Interviewer: The target is NADH dehydrogenase [ubiquinone] 1 alpha subcomplex subunit 5.

Its sequence is: MAGVLKKTTGLVGLAVCSTPHERLSILYTKILDVLAEIPKNAAYRKYTEQITNEKLAMVKAEPDVKKLEDQLQGGQLEEVILQAEHELSLARKMRDWKPWEPLVEEPPADQWKWPI

The starting minibinder is: MKLYIIIKEVFEKILELKKLIAKLKKNKKKLKKKIEDIFEEIKKLYKEMKKEGKKNKKGKKLVQEISKFINQMLLKIKKSLKKKMKS

Predicted structure:
């Protein structure tokens, strides 16, 4: 007899994940792989690597879904998975954009004014 | 953690802005309003990012690095928008 299983996340467009630990471990590992291509002195790498390692350690150490959700503080694990997918996408863009490299152009004083 | 979320949202909105500007020629009036709304949202998020970054030294360094780049992205976007609005 199957126990009580979560049928929905209660969120539009967000299906239940049956293997959240595996999915998150894969995503966080992919993020770390991308960060390894970024110079160690980049603030983005230092900040993101620390957060990602902490989250991965939690995923590896906590088998209970509810307790892991409480530790990660990102909502349901399906929400945390979506956040991790966005983090991976951003890390790949940052690797290509290279924001840690010197910039040559000063923004104008009216940079944030609208209309242009 | 809060800072990281704000940074992700800033870049997501900037990328959305770029997409809308690329489409501007066909639906100028409707897209112009959408572009203005997204720019104001980016401005609000940028201010929040700067505030949140001041809370600790790690966040301050990250925000300094990221805000320089955000300003360069927006400069390029504004130049592109000016060209499209003149045509």
């Amino acid at each position: 007899m199957a126990g009580v299983l979560k049928k929905t996340t209660g969120l539009v467009g967000l299906a239940v994940c049956s293997t959240p630990h595996e999915r998150l471990s894969i995503l966080y590992t992919k993020i770390l792989d991308v960060l390894a291509e970024i110079p160690k002195n980049a603030a983005y790498r230092k900040y993101t690597e620390q957060i990602t390692n902490e989250k991965l350690a939690m995923v590896k150490a906590e088998p209970d879904v509810k307790k892991l959700e409480d530790q990660l503080q990102g909502g349901q694990l399906e929400e945390v998975i979506l956040q991790a997918e966005h983090e991976l996408s951003l890390a790949r863009k940052m690797r290509d954009w290279k924001p840690w490299e010197p910039l040559v152009e000063e923004p104008p004083a009216d940079q944030w004014k609208w209309p242009i | 953690m809060k800072l990281y979320i704000i940074i992700k949202e800033v870049f997501e909105k900037i990328l959305e802005l770029k997409k809308l500007i690329a489409k501007l020629k066909k639906n100028k009036k409707k897209l112009k309003k959408k572009i203005e709304d997204i720019f104001e949202e980016i401005k609000k998020l940028y201010k929040e990012m700067k505030k949140e970054g001041k809370k600790n030294k790690k966040g301050k360094k990250l925000v300094q690095e990221i805000s320089k780049f955000i300003n360069q992205m927006l400069l390029k976007i504004k130049k592109s928008l000016k060209k499209k609005m003149k045509s």

Designer: The structures and binding effects are all predictions, not measurements, and may be mistaken.

Interviewer: What happens in the first round, with F39W/L62A?

Designer: It comes out ahead in the prediction and becomes the best design so far. On the binder's second helix, Trp39 keeps phenylalanine's packing against target Trp112 and Trp114 and adds a hydrogen bond to the Trp112 backbone, plausibly through its ring NH. On the third helix, the smaller Ala62 gives up target Tyr44 but retains Ala43 and Tyr47. The backbone of binder Tyr4 gains a hydrogen bond to target Tyr47, while binder Lys58 and Asn71 lose theirs to target Gln50 and Trp112. Either mutation could supply the gain, and both carry forward.

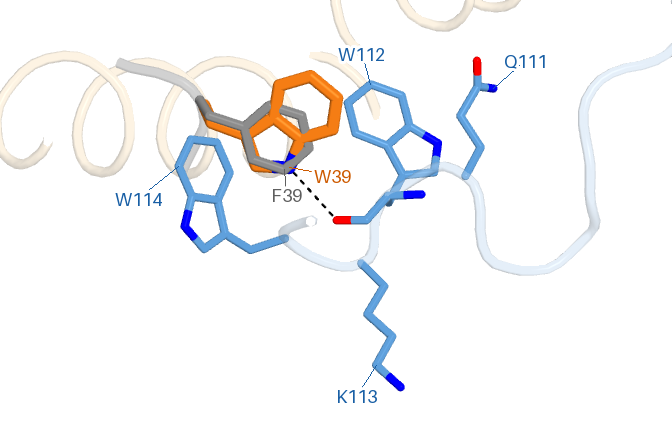
F39W beside target Trp112 and Trp114, with the old side chain gray, the new one orange and target residues blue. Dashes in these pictures mark polar contacts in a single prediction; the text counts only contacts that most of the models share.

Interviewer: How does I42F/G59K compare with that design?

Designer: It falls far behind in the prediction, with no reliable placement on the target. Binder Ile42 lies against target Trp112, and binder Gly59 just grazes target Tyr47. Both replacements are larger, so crowding is possible, but there are no trustworthy new contacts to confirm it.

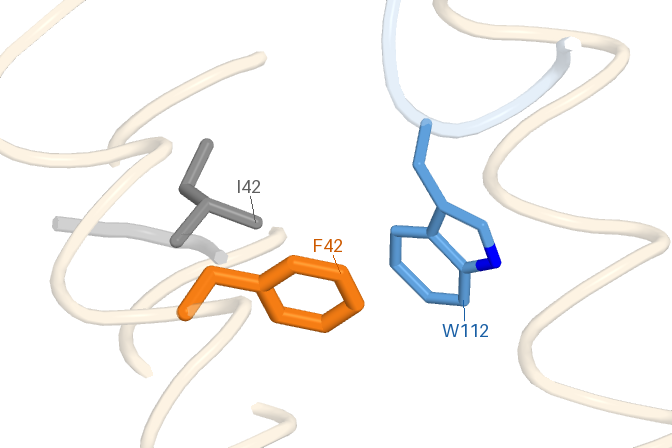
I42F beside target Trp112.

Interviewer: And E65S/F69Y, on the third helix?

Designer: The prediction puts it far behind, again without a dependable binding arrangement. Binder Glu65 hydrogen-bonds to the backbone of target Ala43 and Tyr44, which serine may be too short to reach. Binder Phe69 rests on target Trp97 and Pro99, where an added hydroxyl might fit poorly. Both explanations are conjecture.

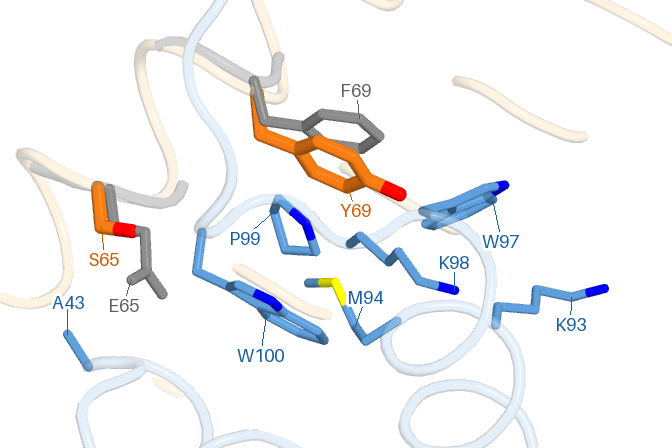
E65S/F69Y near target Ala43, Trp97, Pro99 and Trp100, with the variant overlaid on the earlier design's pose.

Interviewer: What about Y4P/F11L, on the first helix?

Designer: That lands far behind in the prediction. Binder Tyr4 sits among target Tyr47, Thr48, Ile51 and Glu87, whereas proline only brushes Glu87 and may distort the helix. Binder Leu11 keeps target Leu90 and Trp97 but misses Met94, which phenylalanine reaches. The salt bridge from binder Lys8 to target Glu87 also goes.

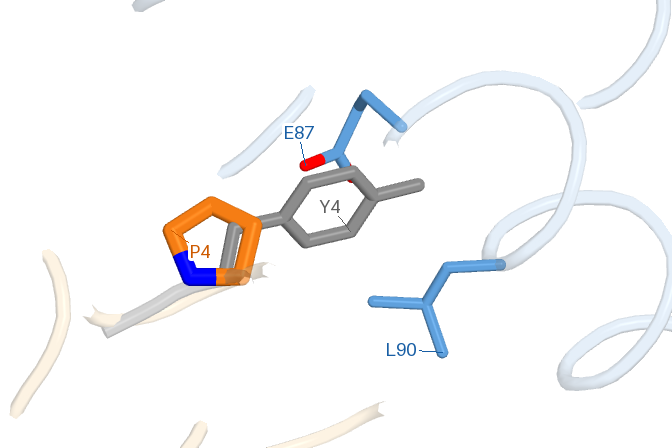
Y4P near target Glu87 and Leu90, with the old binder overlaid on the new pose.

Interviewer: Where does E12D/A62L end up?

Designer: Behind the best design so far in the prediction. Shortening binder Glu12 removes a faint contact with target His86. Restoring binder Leu62 trades target Ala43 for Tyr44, but binder Leu3 leaves target Tyr47, and binder Tyr4 loses its bond to that residue and its packing on target Ile51. The bulkier leucine may unsettle the neighboring first helix.

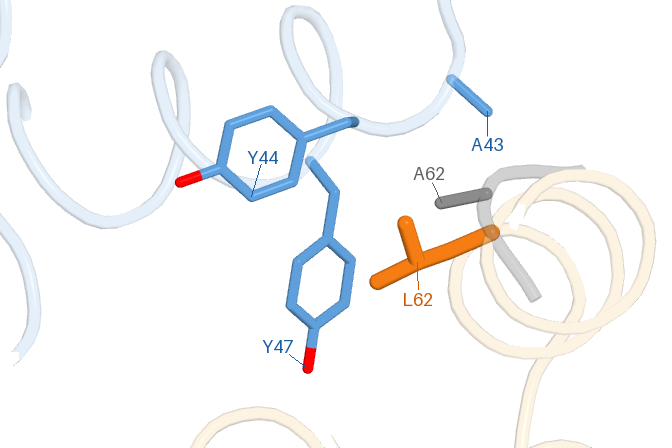
A62L among target Ala43, Tyr44 and Tyr47.

Interviewer: What does M1A/K68I do?

Designer: It comes out behind in the prediction. Met1, at the binder's tip, leans on target Lys55, and binder Lys68 on target Leu103. Neither shorter replacement holds a steady contact. The binder shifts, bringing its Ile14 and Lys18 onto target Trp97 while giving up contacts at Tyr47 and Thr48, apparently a poor exchange.

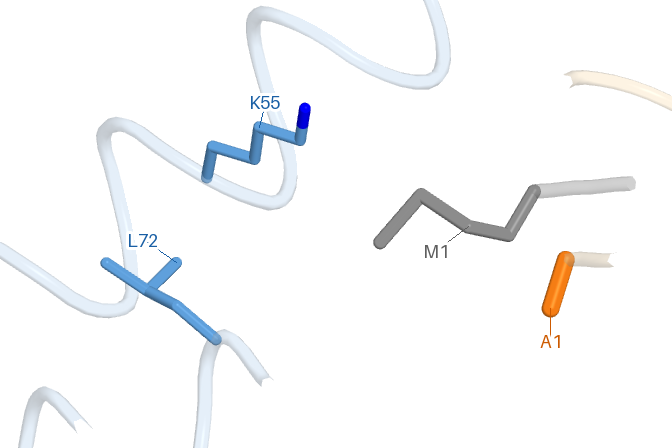
M1A near target Lys55 and Leu72.

Interviewer: How does the round with L15E/N71D go?

Designer: In the prediction, it ends up far behind. Leu15, on the binder's first helix, nestles against target Lys93 and Trp97, but glutamate hardly reaches either, despite the lysine's opposite charge. This patch seems to favor nonpolar packing. Binder Asp71 keeps target Pro107, and its backbone bonds to target Gln111, yet the salt bridge to target Glu87 disappears.

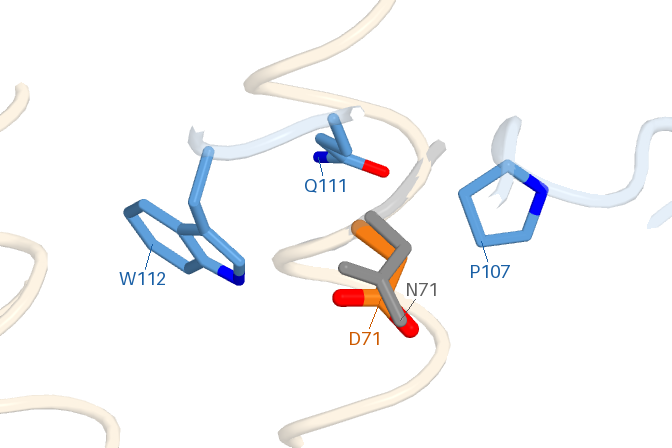
N71D beside target Pro107, Gln111 and Trp112.

Interviewer: What comes of K78A/L81I, toward the end of the third helix?

Designer: It drops far behind in the prediction. Binder Lys78 hydrogen-bonds to the backbone of target Gln111, while alanine, with no side-chain donor, makes no lasting contact. At binder position 81, isoleucine meets target Ile116 instead of Trp114. Either change could loosen the hold on the target's tail.

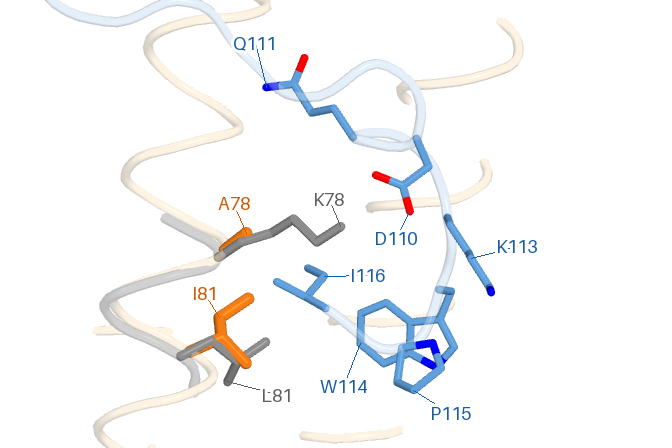
K78A/L81I near target Gln111, Trp114 and Ile116.

Interviewer: And K61E/A62L?

Designer: The prediction places it behind. Binder position 61 only skims the target with either charge. Binder Leu62 regains target Tyr44, and binder Lys58 bonds to target Gln50 again, but the bond from binder Tyr4 to target Tyr47 is lost. That hints at a preference for alanine at 62 without isolating it.

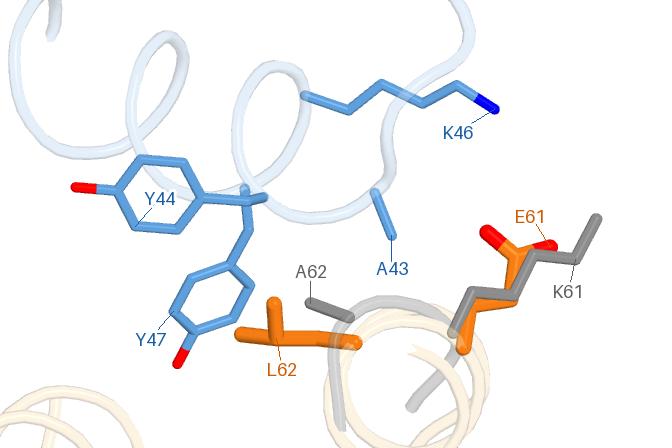
K61E/A62L near target Ala43, Tyr44, Lys46 and Tyr47.

Interviewer: How does E36K/G59M fare?

Designer: It comes out far behind in the prediction. On the binder's second helix, Lys36 lies against target Trp114 as glutamate does, and binder Met59, like glycine, scarcely reaches target Tyr47, so the local contacts explain little. Binder Leu3 and Tyr4 both leave Tyr47, however, and the first helix picks up contacts with target Leu90. Bulk at 59 may be displacing it.

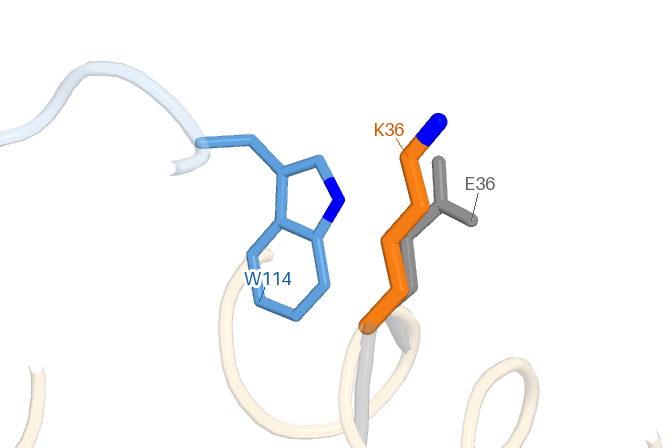
E36K beside target Trp114, with the old binder overlaid on the new pose.

Interviewer: What is the result for I35M/K78Y?

Designer: Far behind in the prediction, and the binder's placement becomes uncertain. Binder Ile35 normally rests on target Trp114, and binder Lys78 bonds to the target's tail. A rigid ring may substitute poorly for lysine's flexible, charged arm, but the methionine could also be responsible.

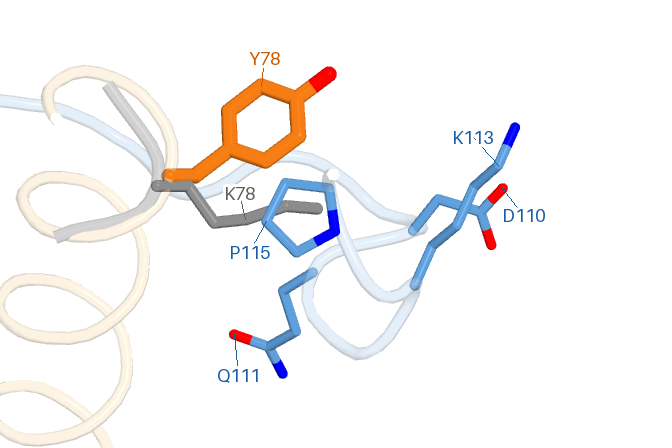
K78Y near target Asp110, Gln111 and Lys113.

Interviewer: What happens when two earlier mutations meet in L15E/A62L?

Designer: The pair comes out behind in the prediction. Binder Glu15 again loses most of leucine's contact with target Lys93 and Trp97, while binder Leu62 adds target Tyr44. This time the bond from binder Tyr4 to target Tyr47 survives, so its loss cannot explain every setback involving Leu62. The drop is smaller than with L15E/N71D, suggesting that Asp71 has a cost of its own.

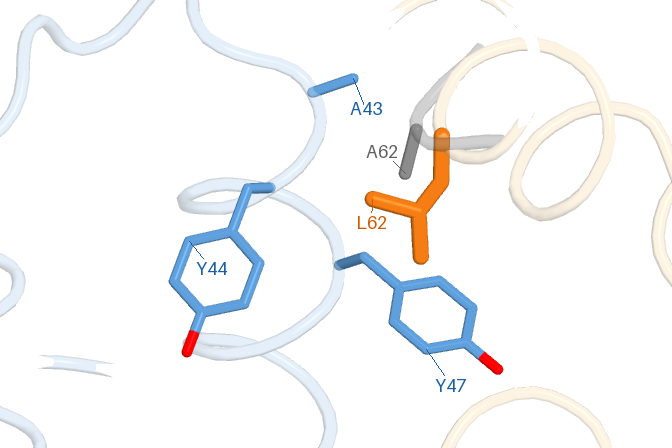
A62L beside target Ala43, Tyr44 and Tyr47.

Interviewer: And F11I/L75I?

Designer: That variant trails far behind in the prediction. Binder Phe11 spans target Leu90, Met94 and Trp97, but isoleucine reaches only Trp97, and the salt bridge to target Glu87 breaks. On the third helix, binder Ile75 adds target Pro107 to Glu105 and Pro108. Both smaller replacements at 11 lose Met94, which suggests that this nonpolar patch needs a broad ring.

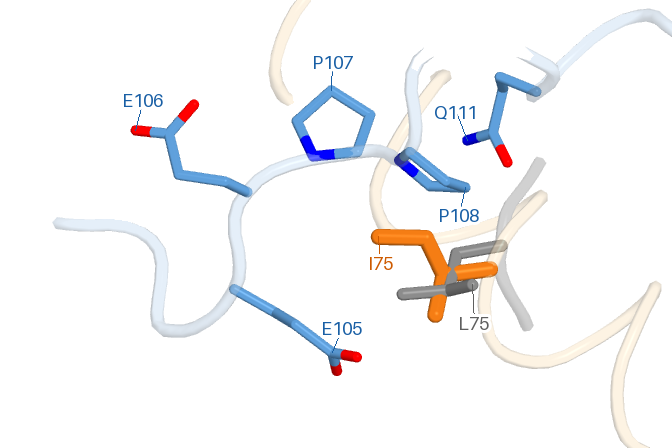
L75I beside target Glu105, Pro107 and Pro108.

Interviewer: Where does E36V/E65F stand?

Designer: It sits behind in the prediction. Binder Val36 still touches target Trp114. Binder Phe65 lies along target Trp100, Glu101 and Pro102, but cannot make glutamate's hydrogen bonds to the Ala43 and Tyr44 backbone. First-helix contacts with target Tyr47 and Thr48 also go. The new packing seems insufficient to replace that polar anchor.

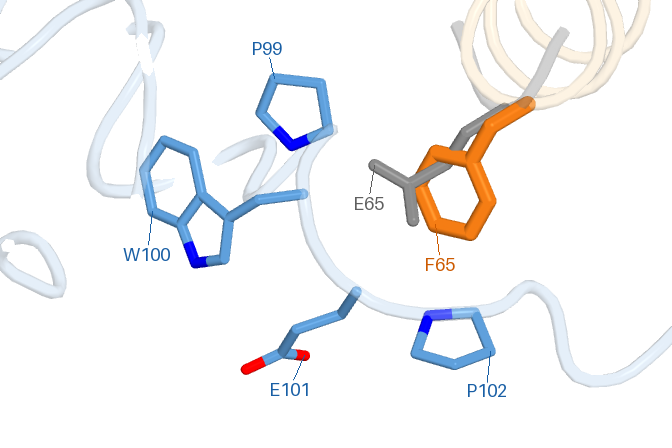
E65F near target Trp100, Glu101 and Pro102, with the old binder overlaid on the new pose.

Interviewer: What about K43A/L74I?

Designer: The prediction leaves it behind the best design so far. Binder Ala43, on the second helix, and Ile74, on the third, both keep target Trp112, and Ile74 adds Gln111, so nothing local explains the result. The cost may lie farther away, where binder Tyr4 loses target Ile51 and its bond to Tyr47, and binder Lys8 loses its salt bridge.

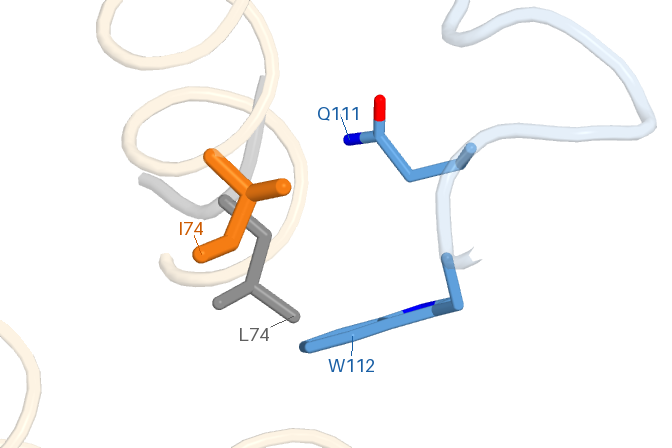
L74I beside target Gln111 and Trp112.

Interviewer: How does the round with K8R/L75Y turn out?

Designer: It comes out ahead in the prediction, and both mutations carry forward into the new best design so far. On the first helix, binder Arg8 keeps the salt bridge to target Glu87 and also lies against His86 and Leu90. Binder Tyr75 retains target Glu105 and Pro108, adds Pro107, and bonds through its backbone to Gln111. Binder Tyr4 and Asn71 trade some packing for hydrogen bonds to target Lys55 and Trp112. Arginine offers a broader charged group, and aromatic rings often pack well on prolines, so either mutation could contribute.

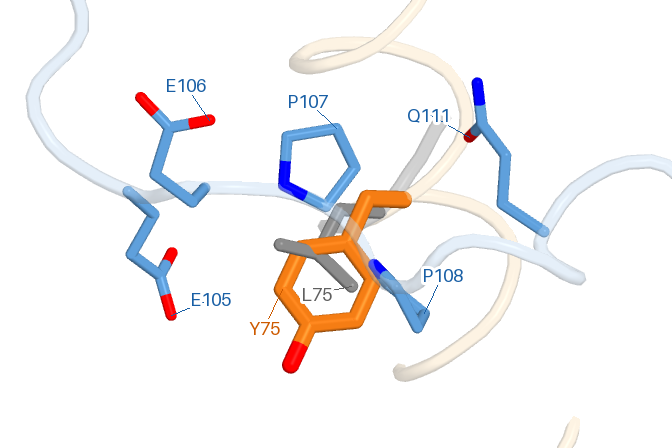
L75Y beside target Glu105, Pro107, Pro108 and Gln111.

Interviewer: What does L15Y/L74S do to that design?

Designer: It sends it far behind in the prediction. Binder Tyr15 still meets target Lys93 and Trp97, and binder Ser74 keeps target Trp112 while bonding to Gln111. Binder Tyr4 loses its bond to target Lys55, but the contacts hardly explain so large a drop. Serine may cover the tryptophan less well than leucine, or tyrosine may fit awkwardly.

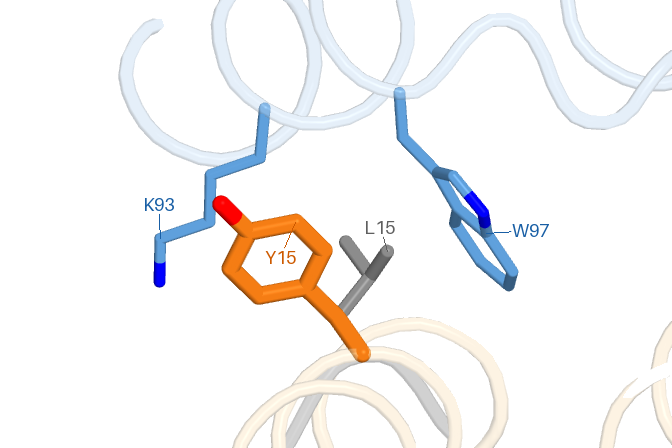
L15Y beside target Lys93 and Trp97, with the old binder overlaid on the new pose.

Interviewer: And K58P/K76Q, both on the third helix?

Designer: It comes out about level in the prediction, and neither mutation is kept. Binder Pro58 holds target Tyr47 and Gln50 but lacks lysine's salt bridge to Glu54. Binder Gln76 turns a glancing contact with target Glu105 into a hydrogen bond. The effects may cancel, or both may be small.

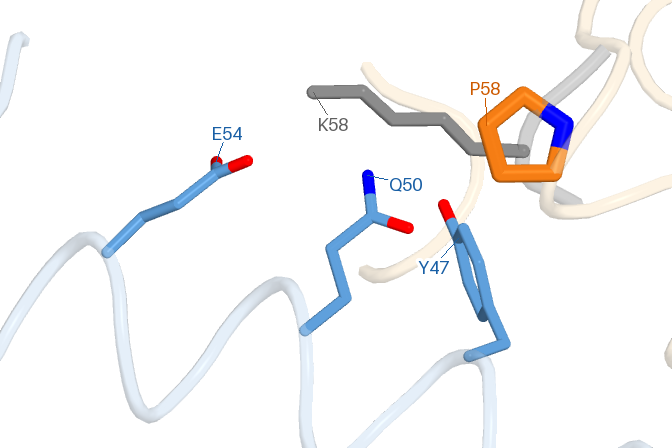
K58P near target Tyr47, Gln50 and Glu54.

Interviewer: Which design is best overall?

Designer: The one carrying K8R/F39W/L62A/L75Y, which comes out far ahead of the start in the prediction, with a confidently modelled interface.

Its sequence is: MKLYIIIREVFEKILELKKLIAKLKKNKKKLKKKIEDIWEEIKKLYKEMKKEGKKNKKGKKAVQEISKFINQMLYKIKKSLKKKMKS

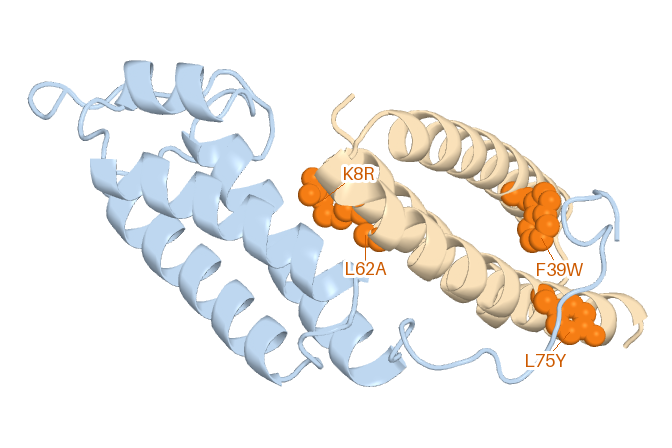
The final complex, with the target pale blue, the binder pale orange and the K8R/F39W/L62A/L75Y side chains as orange spheres.

Interviewer: What does this target want from a binder?

Designer: Mutations come in pairs here, so individual preferences are inferences. Against the target's helices, the predictions favor broad nonpolar packing: binder Tyr4 on target Tyr47 and Ile51, and binder Phe11, Leu15 and Phe69 around target Trp97. They also favor polar anchors, with binder Arg8 pairing with target Glu87 and binder Glu65 bonding to the target backbone. Binder positions 59 and 62, beside target Tyr47, seem best kept small.

Along the target's tail, the predictions favor binder Trp39, Ile35, Ile42, Leu74 and Leu81 around target Trp112 and Trp114, binder Tyr75 on the prolines, and binder Asn71 and Lys78 for hydrogen bonds. They argue against proline at binder position 4, smaller side chains at 11, a negative charge at 15, and giving up the bonding groups at 65 or 78.